The starting design was an antibody Fv set against Immunity protein 50 from Weeksellaceae. All structures and effects described here were computed by a predictive model rather than measured, and real binding may differ.

Target sequence: MNWEGFVKTERLEIQSKYESEIRFGPAYFKLKSIPEIKLLEFDIYGDWFYRHKSFLFLQQWNSTKTPNTNLICINLNSFEYKIVLDRIQSVFWLMEFKNEKLYFIDDYNKKKYLIDLSKL

Starting design: VH: EVQLVESGGGLVKPGGSLRLSCAASGFTFSDHWMNWVRQAPGKGLEWVGRILSKDFGYPTDYAAPVKGRFTISRDDSKNTLYLQMNSLKSEDTAVYYCTTPDTREDDGDLREYWGQGTLVTVSS VL: QSVLTQPPSVSGAPGQRVTISCTGSSSNIGAYKSVYWYQQLPGTAPKLIIYGSSRRPSGVPDRFSASKSGPSASLAITGLQAEDEADYYCQSKDTSVGPRTVFGTGTKVTVL

Numbering is sequential along each chain; binder residues are marked VH or VL, and unmarked residues belong to the target. The two chains met around R23 and F24. The F24 ring lay against VH N35, VH W47, VH T99, VL T101 and VL F103, while R23 formed a salt bridge with VH E112 and hydrogen bonds with VL Y38 and VL Q91. Beyond this centre, CDR-H2 reached the K65 to P67 loop and CDR-L1 reached D47. This design was the initial reference, meaning the best design so far, on which each round was built.

## Round 1: VH F56L, VL S34A and VL S53K

VH F56 rested against K65, T66, P67 and V91, while VL S34 grazed F29 and D47, and VL S53 grazed E4. In silico, the triple variant's affinity was on par with the reference, which was retained.

The leucine kept only P67 and lost a backbone hydrogen bond to Y108, and the other new side chains made only marginal contact. Among other shifts, VL K33 gained a salt bridge with E4, so gains may have offset losses.

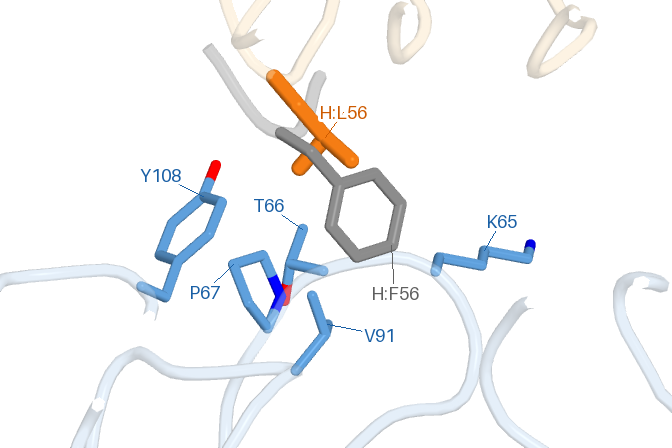
VH F56L beside K65, T66, P67, V91 and Y108, with the old side chain gray, the new one orange and target residues blue. Each close-up shows one of several predicted models, with close polar atoms joined by dashes; the text follows the consensus of the predictions, so the two can differ.

## Round 2: VL T95N

VL T95, in CDR-L3, had no consistent contact with the target. Carrying asparagine there, the binder formed a predicted interaction that matched that of the reference, and the substitution was set aside. The amide only brushed W48 and F49, probably too lightly to matter.

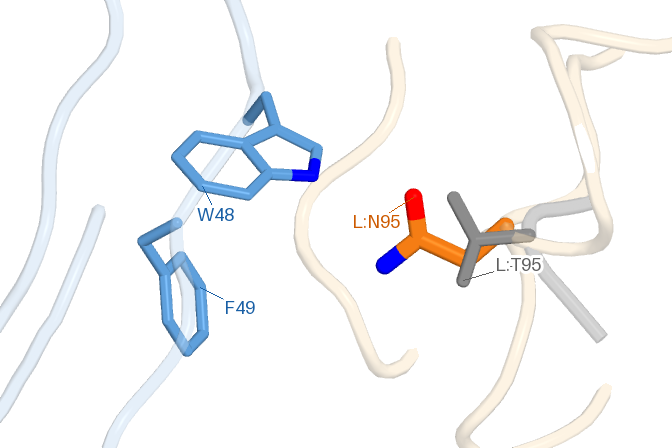
VL T95N beside W48 and F49.

## Round 3: VH R50I, VH L110T and VL S53T

VH R50 hydrogen-bonded to the F24 backbone and lay against F92, VH L110 covered E21 and R23, and VL S53 skimmed E4. The variant's predicted affinity came out behind the reference, which stayed in place.

The variant could not be placed reliably on the target, so its contacts were unknown. Isoleucine cannot supply arginine's side-chain hydrogen bond, and threonine offers less nonpolar surface than leucine, but no single substitution could be blamed.

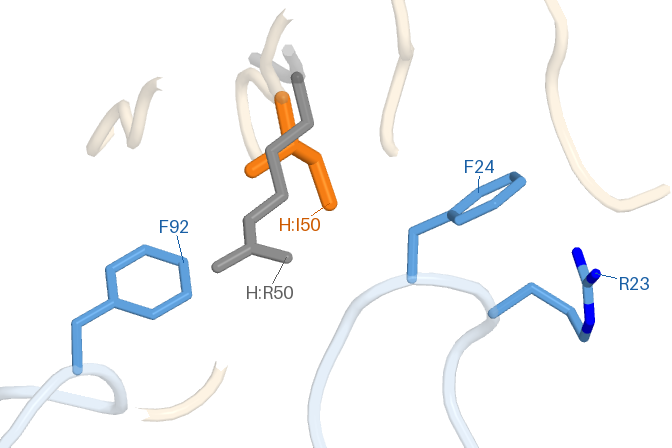
VH R50I with R23, F24 and F92.

## Round 4: VL K93Y

VL K93, in CDR-L3, donated a hydrogen bond to the G25 backbone and formed a salt bridge with D47. The tyrosine form was predicted to grip the target far less tightly and was discarded.

No dependable bound arrangement emerged. A bulky, neutral ring would presumably forfeit the charge pairing and fit poorly where the flexible lysine had reached two partners.

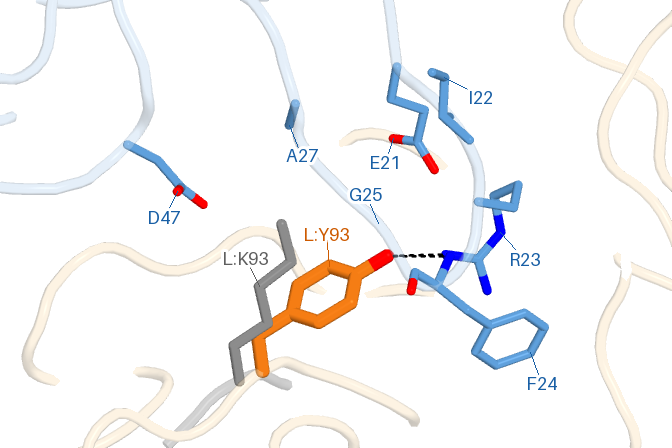
VL K93Y with the E21 to G25 stretch, A27 and D47.

## Round 5: VH P101A, VL T95N and VL T101I

VH P101, in CDR-H3, touched I22 and R23, VL T101 adjoined F24, and VL T95 had no steady partner. In silico, affinity improved over the reference, and all three substitutions were carried forward.

VH A101 retained R23, VL I101 retained F24, and VL N95 brushed W48 and L94. VH F56 gained contact with I22, while VH L52 lost F92. Removing proline may have relaxed the loop, and isoleucine may have suited the phenyl ring, but this round did not separate their effects.

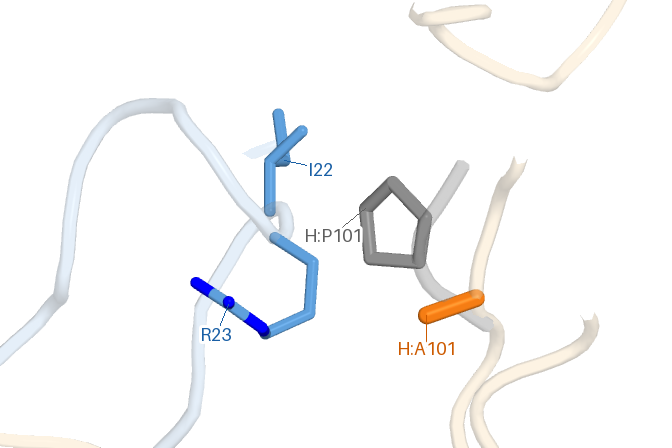
VH P101A beside I22 and R23.

## Round 6: VH L52A

VH L52, in CDR-H2, now made only glancing contact with V91 and Y108. Carrying alanine, the binder formed a stronger predicted interaction and became the reference.

The alanine had no steady target contact, so contacts did not explain the gain. Trimming a little-used side chain may have let its neighbours settle.

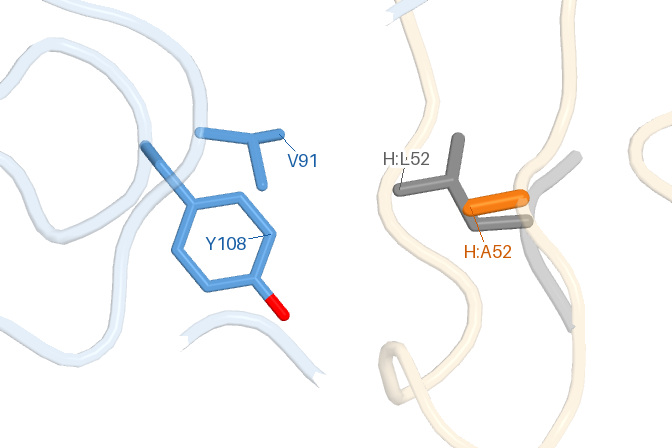
VH L52A beside V91 and Y108.

## Round 7: VL S34A

VL S34, in CDR-L1, lay just within reach of F29. Set against the reference, the alanine variant's computed affinity came out even, and serine was kept. The faint contact disappeared, suggesting that the hydroxyl contributed little in this setting.

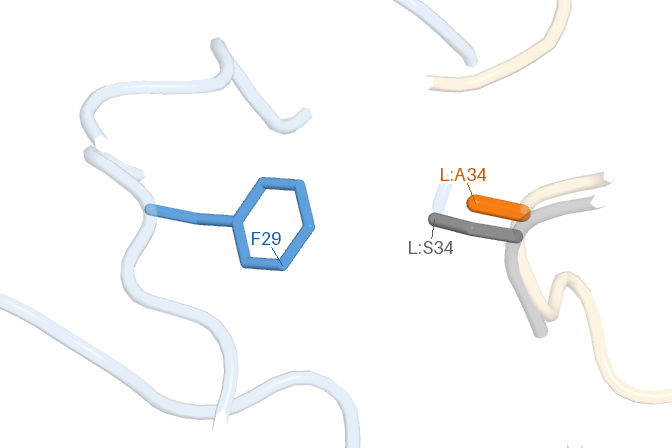
VL S34A beside F29.

## Round 8: VH F56L

VH F56 spanned I22, K65, T66, P67 and V91, with a backbone hydrogen bond to Y108. The leucine form was predicted to grip less tightly and was dropped.

Leucine preserved the hydrogen bond, P67 and V91, but lost the other three partners, probably because it lacked the ring's breadth. In round 1, the accompanying substitutions or the different background may have masked this cost.

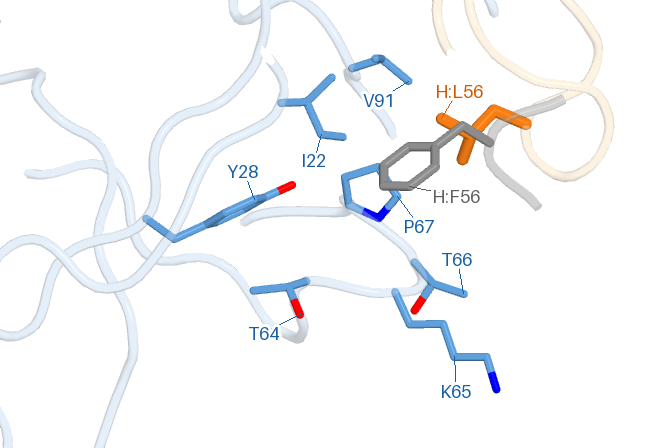
VH F56L among I22, K65, T66, P67 and V91.

## Round 9: VL G52H

VL G52, in CDR-L2, scarcely reached E4. In silico, the histidine variant's affinity was on par with the reference, so glycine remained.

Histidine hydrogen-bonded to E4 and lay against Y18 and F29. The cost of burying polar groups may have cancelled the value of these additions.

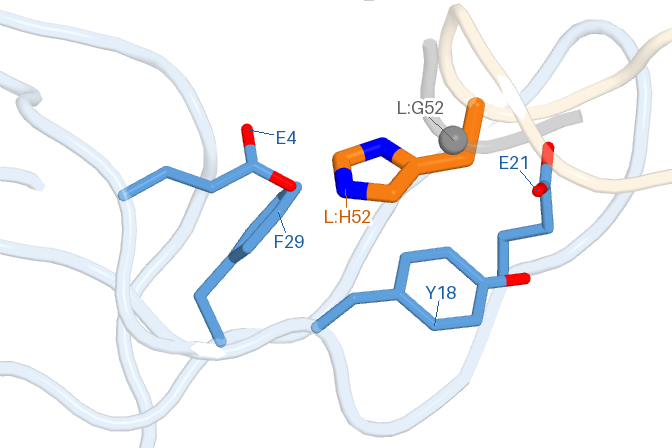
VL G52H beside E4, Y18, E21 and F29.

## Round 10: VL I101T

This reversion restored threonine where VL I101 met F24. The modelled interaction matched that of the reference, and isoleucine stayed.

Both branched side chains contacted the ring, apparently about equally well. With VL T95N also neutral alone, VH P101A became the likeliest source of the round 5 gain, although it was never tested by itself.

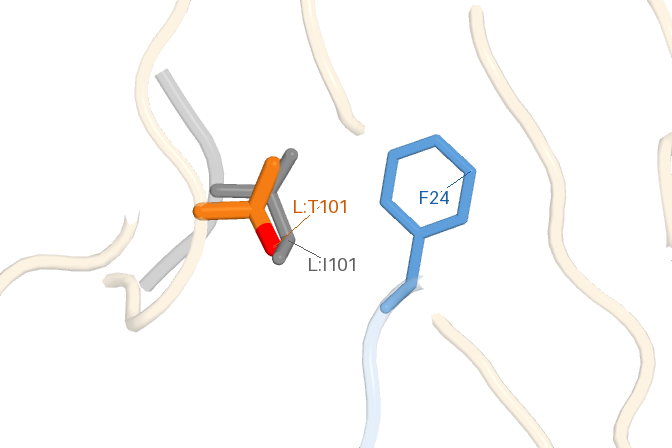
VL I101T beside F24.

## Round 11: VH W33Y, VH R50W and VL Y36W

VH W33 covered I22, G25, P26, V91 and F92. VH R50 hydrogen-bonded to the F24 backbone, and VL Y36 to E21. The variant's predicted affinity came out far behind the reference, and none of the substitutions was kept.

VH Y33 no longer reached V91 or F92. VH W50 still touched F92, and VL W36 still touched E21 and R23, but both hydrogen bonds vanished, as did the salt bridge from VL K93 to D47. Aromatic bulk seemingly could not replace these polar links, though individual costs remained unresolved.

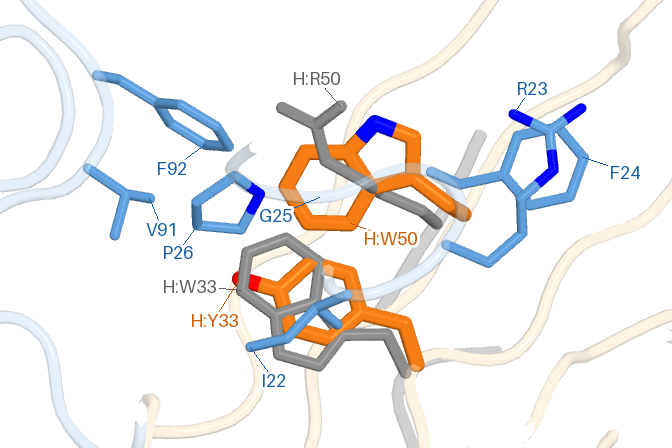
VH W33Y and VH R50W with the I22 to P26 stretch, V91 and F92.

## Round 12: VL R55M

VL R55, in CDR-L2, leaned on M1 and Y18. The methionine form was expected to grip just as tightly, leaving the reference unchanged. Both contacts persisted, suggesting that the long side chain mattered more than its charge.

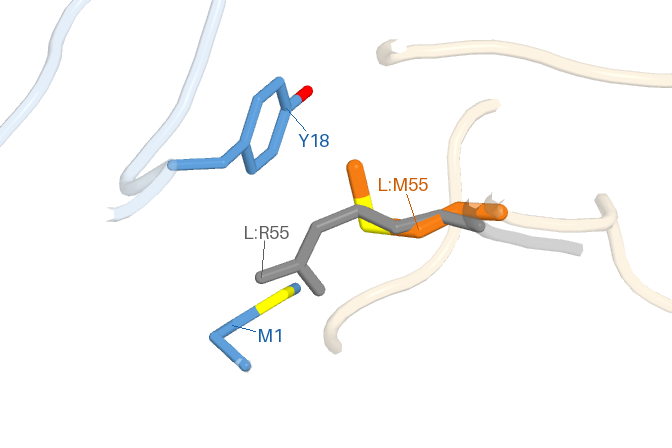
VL R55M beside M1 and Y18.

## Round 13: VH D55Y

VH D55, in CDR-H2, skirted K65, T66 and P67. In silico, the tyrosine variant's affinity was level with the reference, and aspartate was retained. The ring touched the same residues just as lightly, so this position was probably too peripheral to reward extra bulk.

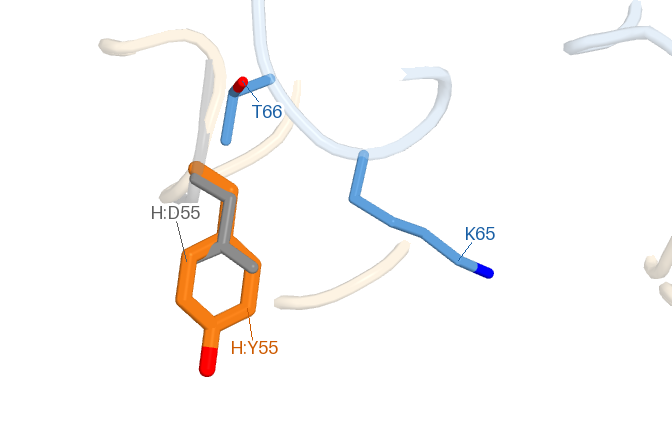
VH D55Y beside K65 and T66.

## Round 14: VL K33V

VL K33, in CDR-L1, formed a salt bridge with D47 and a hydrogen bond to its backbone. Carrying valine, the binder formed a stronger predicted interaction and became the reference.

Valine nestled against F6, F29 and D47, making a main-chain hydrogen bond with the D47 backbone. VL A31 gained a similar bond with F49, and VL Y32 moved from F6 and F49 to D47 and W48. A compact nonpolar residue apparently suited this aromatic patch, and the backbone pairing may have helped outweigh the lost salt bridge.

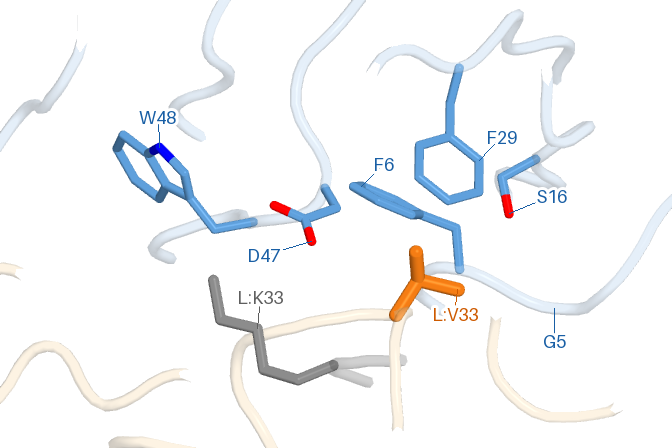
VL K33V among F6, F29, D47 and W48.

## The resulting design and the target's preferences

The best design combined VH L52A, VH P101A, VL K33V, VL T95N and VL T101I. Its predicted binding was far better than at the start, and its interface was modelled with confidence.

Final design: VH: EVQLVESGGGLVKPGGSLRLSCAASGFTFSDHWMNWVRQAPGKGLEWVGRIASKDFGYPTDYAAPVKGRFTISRDDSKNTLYLQMNSLKSEDTAVYYCTTADTREDDGDLREYWGQGTLVTVSS VL: QSVLTQPPSVSGAPGQRVTISCTGSSSNIGAYVSVYWYQQLPGTAPKLIIYGSSRRPSGVPDRFSASKSGPSASLAITGLQAEDEADYYCQSKDNSVGPRIVFGTGTKVTVL

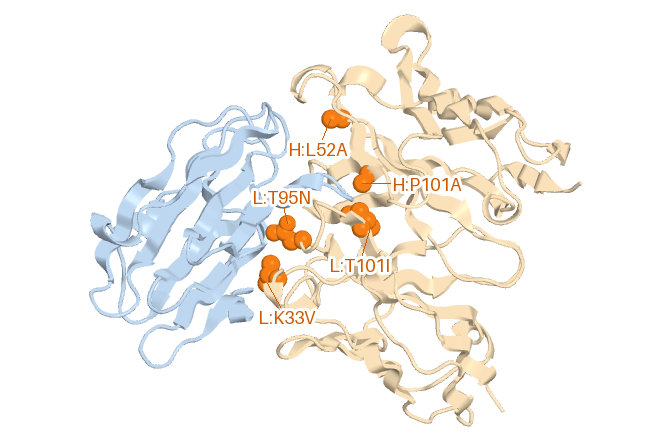
The whole final complex, with the target pale blue, the binder pale orange and side chains differing from the start as orange spheres.

The predictions favoured a binder that enclosed F24 and held R23 with an acid at VH 112 and hydrogen-bonding side chains at VL 38 and VL 91. Around that centre, single substitutions supported lysine at VL 93 for G25 and D47, and a broad ring at VH 56 for the K65 to P67 loop. Combined substitutions suggested, less directly, keeping VH W33, VH R50, VH L110 and VL Y36.

Smaller residues were favoured elsewhere: valine at VL 33 against F6 and F29, alanine at VH 52, and probably alanine at VH 101. Added bulk at VL 52 or VH 55 brought no predicted benefit. The changes to avoid were shrinking VH F56 and exchanging the central polar side chains, above all VL K93, for aromatic or nonpolar ones.